# Minibinder design against a bacterial helix-turn-helix transcriptional regulator

Target sequence: MPKEEILYDLAELFKVFGDSTRIKILWALDASEMCVCDIAALLNMSQSAISHQLRVLKQAKLVKNRKEGKVVYYSLDDDHVRQIFDQGLAHIYEGW

Starting binder sequence: PKTVEELAEKAAERIAERLPEEAEHPARIALVIARSKMRRRGSDDLEDFLRELKKQARRIASRYGDGSLGRLMAESMRKVIEIAEEVERQ

In silico complex, binder last:
Amino acid sequence: MPKEEILYDLAELFKVFGDSTRIKILWALDASEMCVCDIAALLNMSQSAISHQLRVLKQAKLVKNRKEGKVVYYSLDDDHVRQIFDQGLAHIYEGW
Amino acid sequence: PKTVEELAEKAAERIAERLPEEAEHPARIALVIARSKMRRRGSDDLEDFLRELKKQARRIASRYGDGSLGRLMAESMRKVIEIAEEVERQ
């Protein structure tokens, strides 16, 4: 069995995934990188609400950003995050 | 349509008419990104917008494999490209 600290961190990671708004943001970023305004327009939510959720996701290392001029683009942090999301979604679609 | 925004609204309407709800949201991603890229270029060139829309649809479709999710995304993006090509011919 992994160390207790590792299992605790894994549990905390899945708690960050377990929010309906954050899952929608991750779904959008799984398809393409986007800035806050694009995500807000896609999800019909305020930019401030999306920005708040992106900060939570970034702190959990689920998303990263880059600057291009005055625009900040968000994307999934790495391939492992994408794989976790894709496999979870694929599992759900198998029941459809 | 005389502007990219007007064309994007027309394309969104056609997407909603032709795609089931579960496929409409993926199609809207391509549209949102294409609009955003044209806005950042400061361009209202309608042909460049349609070219960008098709480019984004192809790029998004290429991210997914052959499973149920991949088939949904590929079908959604194929319809986006069809709509863009229909508008080009008009």

All structures and binding outcomes described here were computed, not measured.

## 1. Positions 28, 68 and 69

The first mutant changed the binder's R to A at position 28, S to G at 68 and L to V at 69, and was predicted to stabilize the complex greatly. It became the parent.

L69, in helix 4, had rested against target L89 and Y93. V69 kept both and added target D86 and A90, suggesting that a shorter side chain nestled more closely against that helix. A28 gave up arginine's hydrogen bond to the target L42 backbone, and G68 lost a marginal touch on target Y93. Elsewhere, binder M73 gained packing on target W27. No single change could be credited.

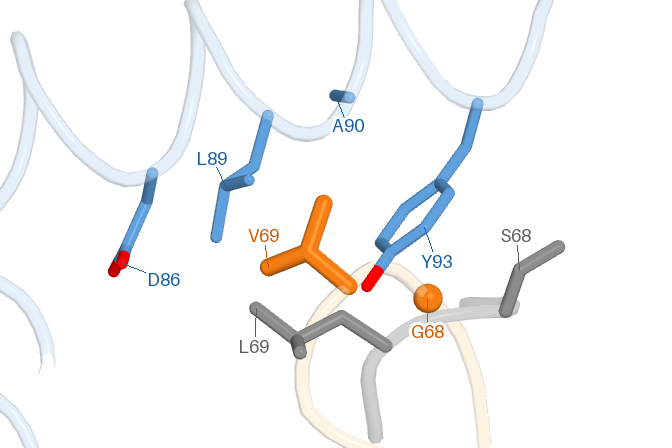
L to V at 69 and S to G at 68 beside target D86, L89, A90 and Y93, with old side chains gray, new ones orange and target residues blue. The close-ups each come from a single predicted structure, whose polar contacts are dashed; the discussion ignores those that don't recur across predictions.

## 2. Positions 25 and 80

Changing H to L at position 25 and V to A at 80 was expected to enhance affinity, and both changes were carried forward.

H25, in helix 2, had only grazed target W27, whereas L25 packed against target K24, W27 and L42. Leucine plausibly suited these hydrocarbon surfaces better than a polar ring did. Position 80 made no lasting contact, but the binder shifted, bringing its E22 against target W96, so either change could have contributed.

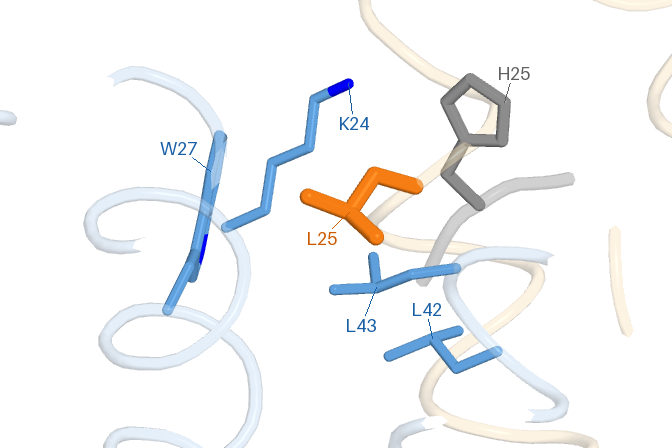
H to L at 25 with target K24, W27, L42 and L43.

## 3. Positions 33, 36 and 63

This mutant combined I to V at position 33, S to F at 36 and R to K at 63. It was predicted to be severely damaging and was dropped.

No reliable binding arrangement emerged. In the parent, I33 had packed on target A31 and S32, S36 had hydrogen-bonded to target D38, and R63 had formed a salt bridge with target D30. Phenylalanine could not supply that hydrogen bond, but the cause remained uncertain.

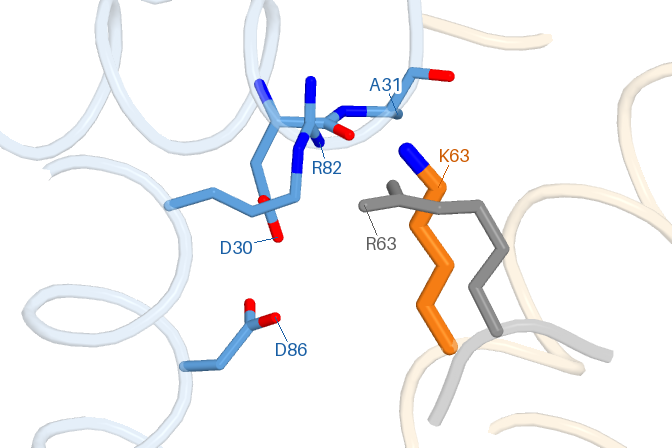
R to K at 63, laid onto the parent's pose, with target D30, A31, R82 and D86.

## 4. Positions 22 and 39

A large drop in affinity was expected from E to V at position 22 with R to N at 39, so the parent stayed.

V22 lay against target Y93 instead of W96, and the short, neutral N39 lost arginine's salt bridge with target D38. The binder also moved, taking its P26 and I29 off target W27. Both losses probably mattered.

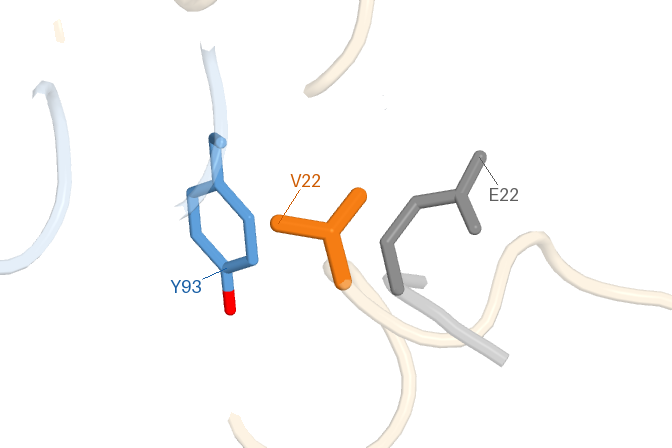
E to V at 22 near target Y93, with the old binder laid onto the new pose.

## 5. Positions 35, 40 and 71

Together, R to T at position 35, R to H at 40 and R to N at 71 were predicted to destabilize the complex sharply. None was kept.

T35 lost the salt bridge to target D38, and N71 lost the hydrogen bond to the target W96 backbone. H40 still hydrogen-bonded to target Y73 but gave up salt bridges with target E33 and E68. The replacements probably lacked the reach and charge these partners called for.

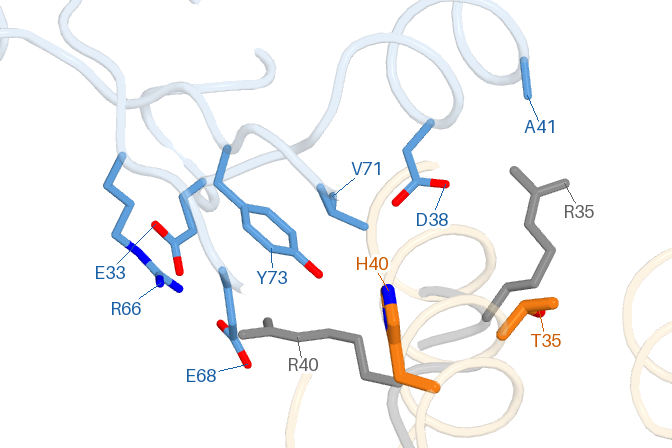
R to H at 40 and R to T at 35 with target E33, D38, R66, E68 and Y73.

## 6. Positions 33 and 71

The pairing of I to S at position 33 and R to I at 71 was predicted to be highly damaging, and the parent was retained.

The mutant could not be placed on the target with confidence. Serine offered little to replace isoleucine's packing on target A31 and S32, and I71 could not donate a side-chain hydrogen bond to target W96, though both explanations were tentative.

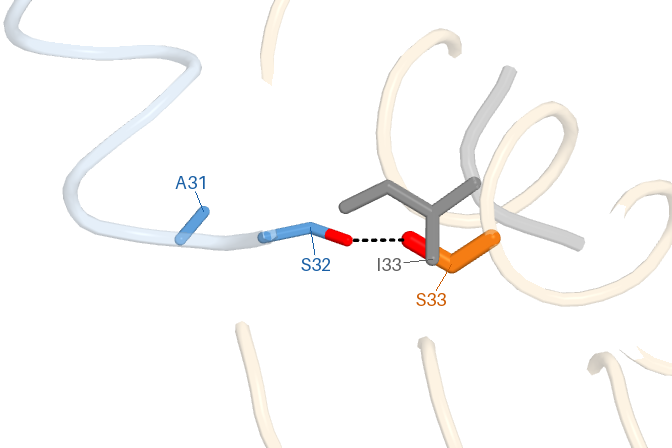
I to S at 33 with target A31 and S32.

## 7. Positions 25 and 36

With L to Y at position 25 and S to E at 36, affinity was expected to fall steeply. The mutant was discarded.

Y25 kept leucine's partners, added target L43 and hydrogen-bonded to the target K24 backbone. E36 bonded to target Y73 but put a negative charge beside target D38, serine's former partner. Binder R39 and R40 lost their salt bridges to target D38 and E68, respectively. Disruption of this charged network may have outweighed the additions.

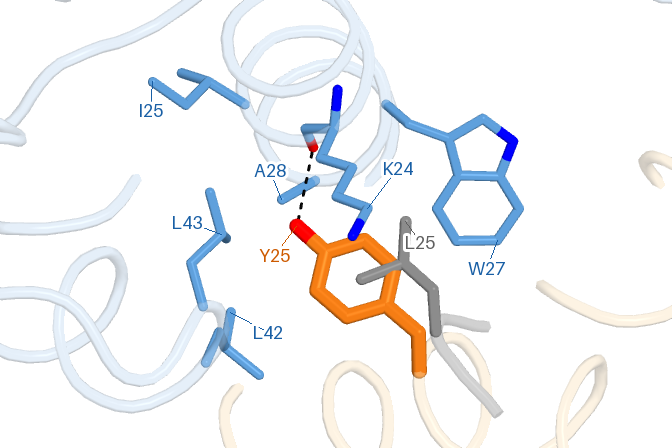
L to Y at 25 with target K24, W27, L42 and L43.

## 8. Positions 24 and 75

Changing E to Q at position 24 and E to R at 75 was predicted to be advantageous, making this mutant the parent.

Neither position, in helices 2 and 4, touched the target consistently before or after. The binder became more positive, but the contacts did not explain the gain.

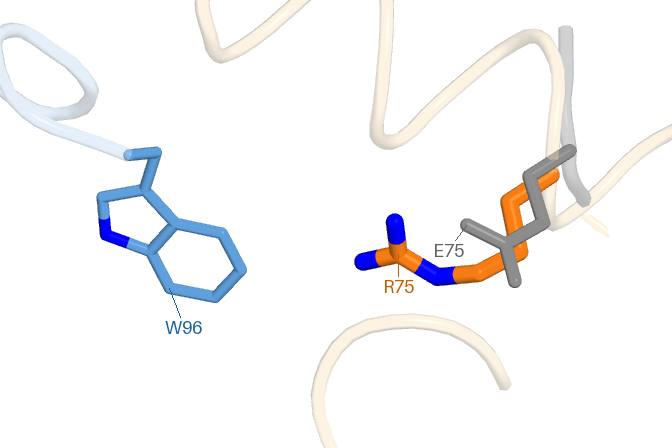
E to R at 75 with target W96.

## 9. Positions 29 and 71

The mutant carrying I to Y at position 29 and R to V at 71 was predicted to destabilize the complex substantially and was set aside.

I29 had packed on target W27, A28 and L42. Y29 kept these, reached target A31 and hydrogen-bonded to the target backbone. However, binder E22, L25 and V32 lost packing on target W96, K24 and M34, respectively, perhaps because the ring wedged the surfaces apart. V71 also lost the bond to target W96.

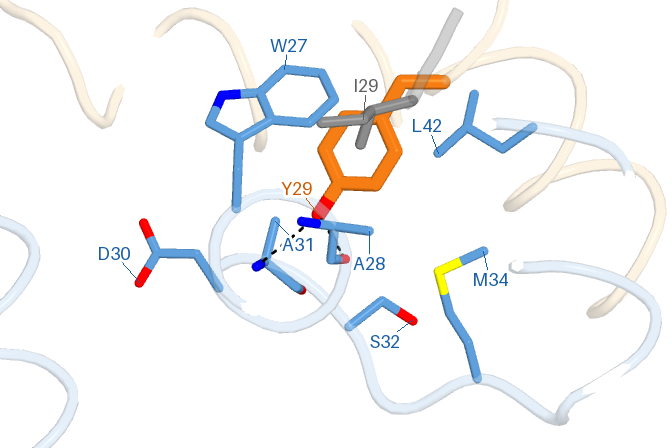
I to Y at 29 with target W27, A28, A31, M34 and L42.

## 10. Positions 28, 63 and 72

Heavy damage was predicted for A to R at position 28, R to V at 63 and L to Q at 72, leaving the parent in place.

The restored R28 again bonded to the target L42 backbone. V63, in helix 3, lost the salt bridges with target D30 and D86, and polar Q72 lost leucine's packing on target Y93. These losses were plausible causes, although R28 could not be cleared.

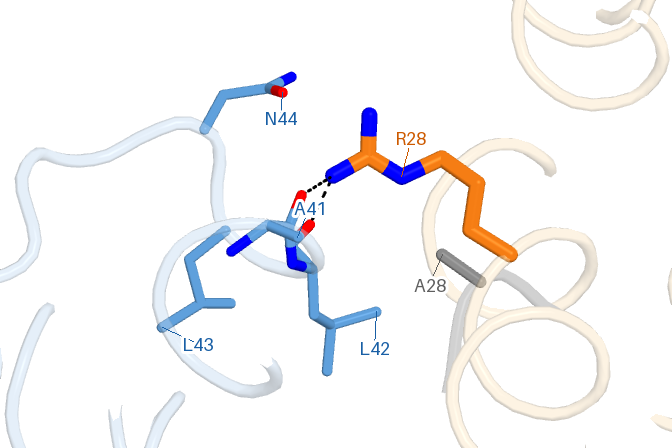
A to R at 28 with target A41, L42, L43 and N44.

## 11. Positions 22, 25 and 59

Changing E to H at position 22, L to V at 25 and R to M at 59 was expected to reduce affinity greatly. The changes were not retained.

Modelling gave no dependable pose, so the cause was unclear. The changes put at risk E22's packing on target W96, L25's packing around target W27 and R59's hydrogen bond to the target A31 backbone.

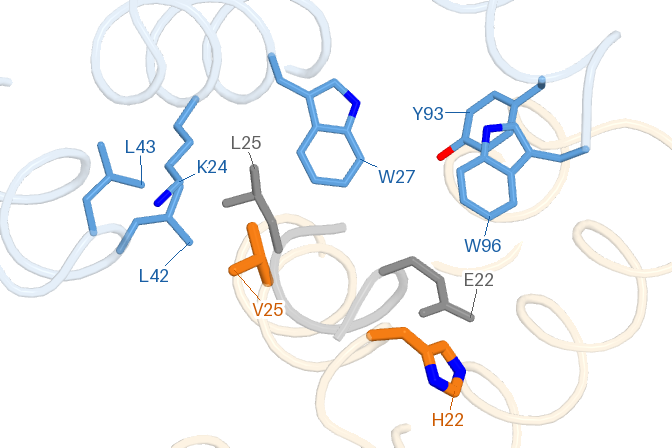
L to V at 25 and E to H at 22 with target K24, W27, L42, Y93 and W96.

## 12. Positions 5 and 60

E to A at position 5, together with I to L at 60, was predicted to stabilize the complex. This mutant became the parent.

Position 5, in helix 1, made no steady contact, and L60 packed on target A31 as isoleucine had. Binder R35 even lost its salt bridge with target D38. The contacts offered no explanation, though both new residues generally favor helices.

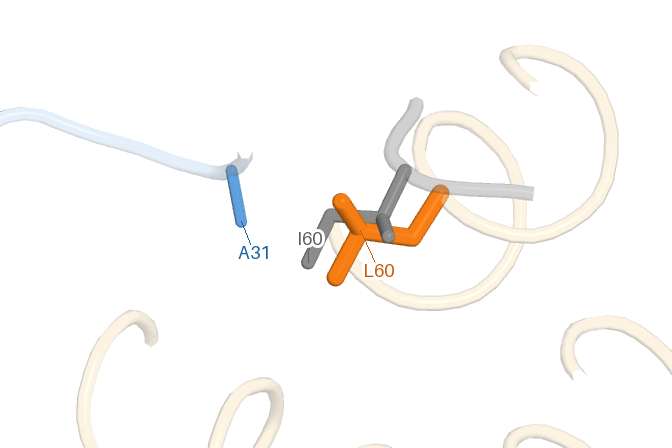
I to L at 60 with target A31.

## 13. Positions 22, 63 and 68

This mutant introduced E to K at position 22, R to K at 63 and G to A at 68. It was expected to reduce affinity and was dropped.

K22 still packed on target W96, and A68 gained packing on target Y93, while binder R71 and M73 lost their holds on target W96 and W27. K63 bonded to the target D30 backbone but lost both salt bridges and remained near positive target R82. Arginine's broader charged group may have been needed to span target D30 and D86.

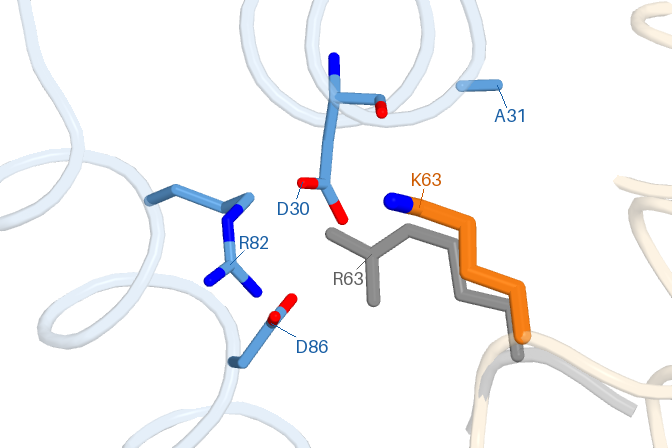
R to K at 63 with target D30, A31, R82 and D86.

## 14. Positions 22 and 40

Strong destabilization was predicted for E to L at position 22 with R to E at 40, and the parent stood.

L22 kept target W96 and added Y93. E40 lost the salt bridges to target E33 and E68 and only brushed target Y73. Reversing the charge beside these glutamates was the likelier cause.

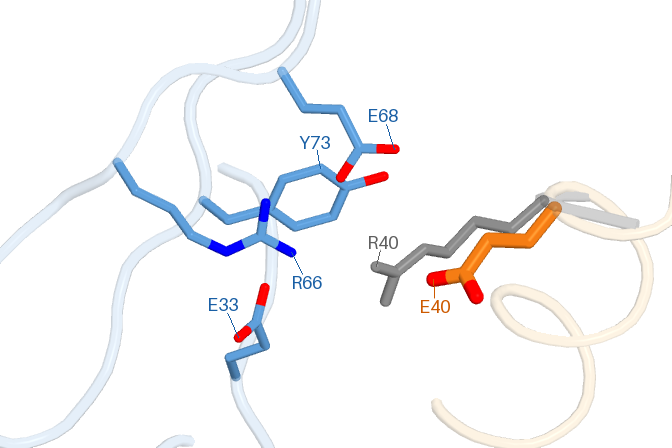
R to E at 40 with target E33, R66, E68 and Y73.

## 15. Positions 29 and 68

Combining I to Y at position 29 with G to S at 68 was predicted to be very damaging. Neither change was kept.

S68, like glycine, scarcely touched target Y93. Y29 made the same additions as in mutant 9, and binder E22, L25 and V32 lost the same packing. Since R71 was unchanged this time, the repetition pointed toward tyrosine's bulk.

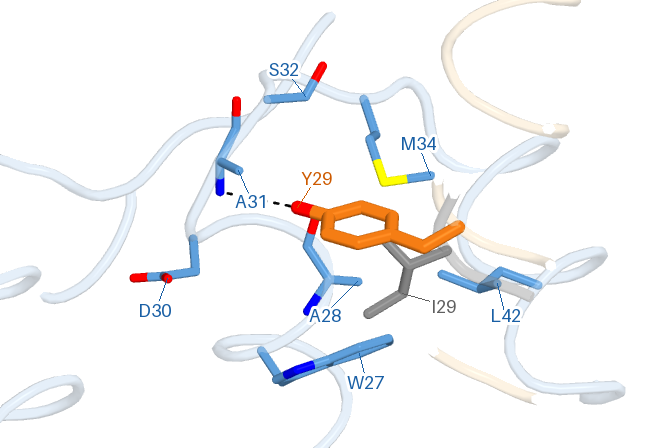
I to Y at 29 with target W27, A28, A31, M34 and L42.

## 16. Positions 25 and 48

Affinity was expected to decline with L to I at position 25 and D to E at 48, so the parent remained.

Position 48 stayed out of contact. I25 held target K24 but lost W27 and L42, and binder M73 also left target W27. Branching nearer the backbone apparently denied isoleucine the reach of leucine.

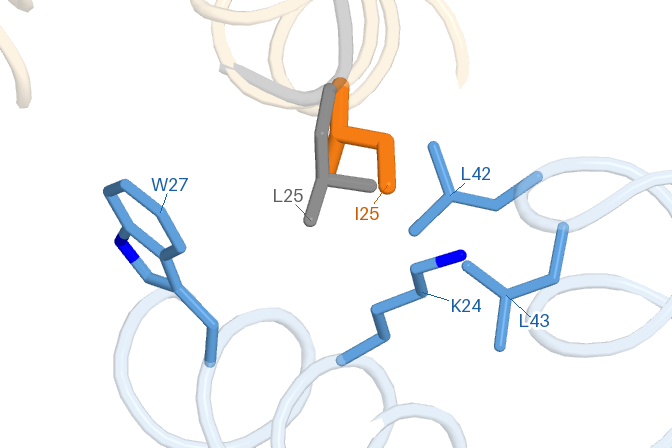
L to I at 25 with target K24, W27, L42 and L43.

## 17. Positions 40 and 72

The changes R to H at position 40 and L to A at 72 were predicted to destabilize the complex severely and were discarded.

H40 made a hydrogen bond to target E68 in place of arginine's salt bridges and contacts with target Y73. A72 no longer reached target Y93. Binder Y64 moved against that ring, but evidently did not compensate.

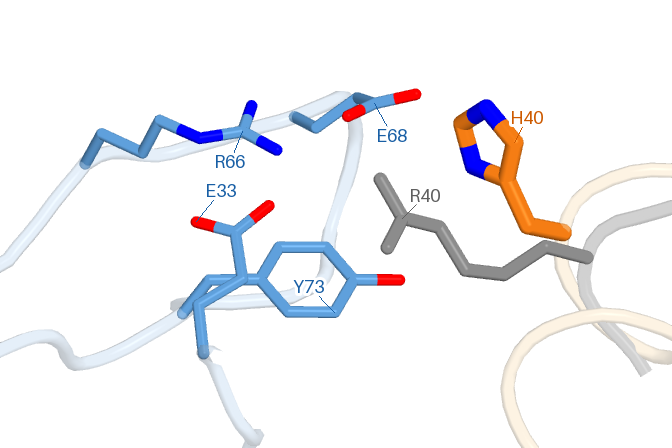
R to H at 40 with target E33, R66, E68 and Y73.

## 18. Positions 28 and 33

A mutant with A to E at position 28 and I to L at 33 was predicted to be damaging and was not carried forward.

E28, like alanine, only skimmed target L42. L33 kept target S32 and M34 but lost A31, while binder I29 lost target W27 and binder R40 its salt bridge to target E33. Isoleucine's shape may have seated helix 2 better.

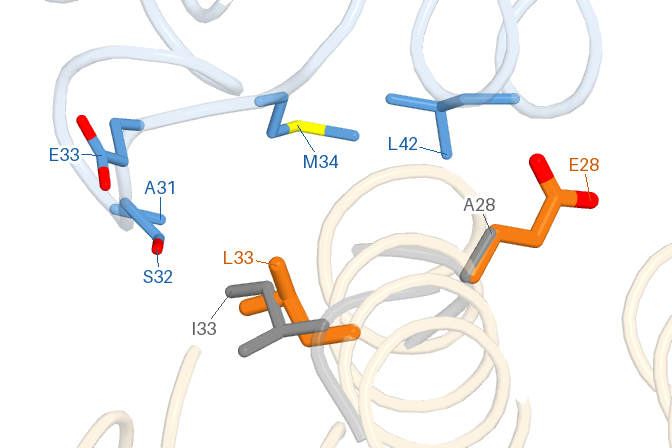
I to L at 33 and A to E at 28 with target A31, S32, E33, M34 and L42.

## 19. Positions 60 and 72

Changing L to V at position 60 and L to Y at 72 was expected to reduce affinity sharply, and the parent was kept.

V60 lost target A31 and only grazed W27, while Y72 failed to pack on target Y93. Binder R63 also lost its salt bridge to target D86. Leucine's size and shape seemed to fit both sites better.

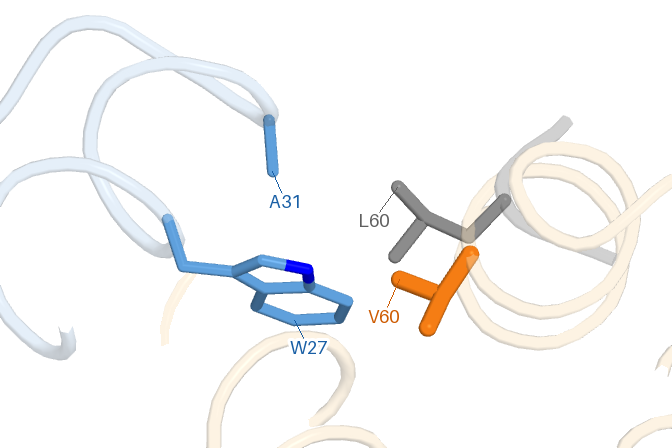
L to V at 60 with target W27 and A31.

## The resulting design

Mutant 12, which accumulated the changes from mutants 1, 2 and 8, was the best overall. It was predicted to form a much more stable complex than the starting binder, with a confidently modelled interface.

Final binder sequence: PKTVAELAEKAAERIAERLPEEAQLPAAIALVIARSKMRRRGSDDLEDFLRELKKQARRLASRYGDGGVGRLMARSMRKAIEIAEEVERQ

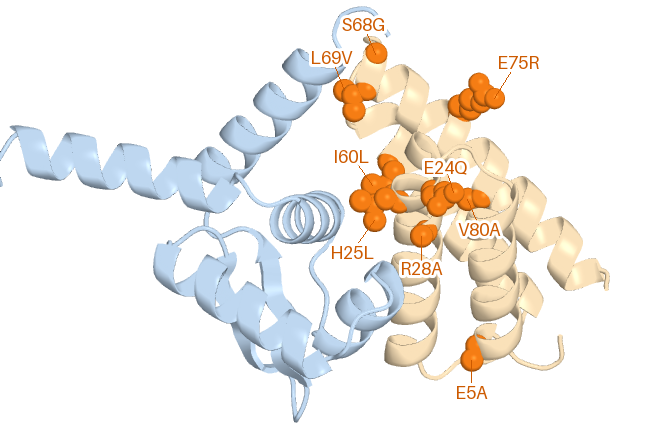
The final complex, with the target pale blue, the binder pale orange and side chains that differ from the start as orange spheres.

## What the target wanted

Every mutant carried several changes, so preferences at single positions were inferred.

The predictions favored closely fitted aliphatic side chains on the binder: L25 and I29 against target W27 and L42, V32 and I33 around target M34, L60 on target A31, and V69 and L72 against target Y93. Binder P26 and M73 completed the packing on target W27, and positions 28 and 68 did best when small.

Around this core, the predictions favored binder R39 and a small hydrogen-bonding S36 at target D38, R40 between target E33 and E68, and R63 between target D30 and D86. Binder R59 and R71 bonded to the target backbone, Y64 bonded to target D30, and E22 lay against target W96.

They disfavored acidic residues at binder positions 36 and 40, tyrosine at 25, 29 or 72, and replacement of the arginines at 40, 63 and 71. Even conservative swaps at 25, 33 and 63 accompanied weaker predicted binding, and added contacts were a poor guide when neighboring residues lost theirs.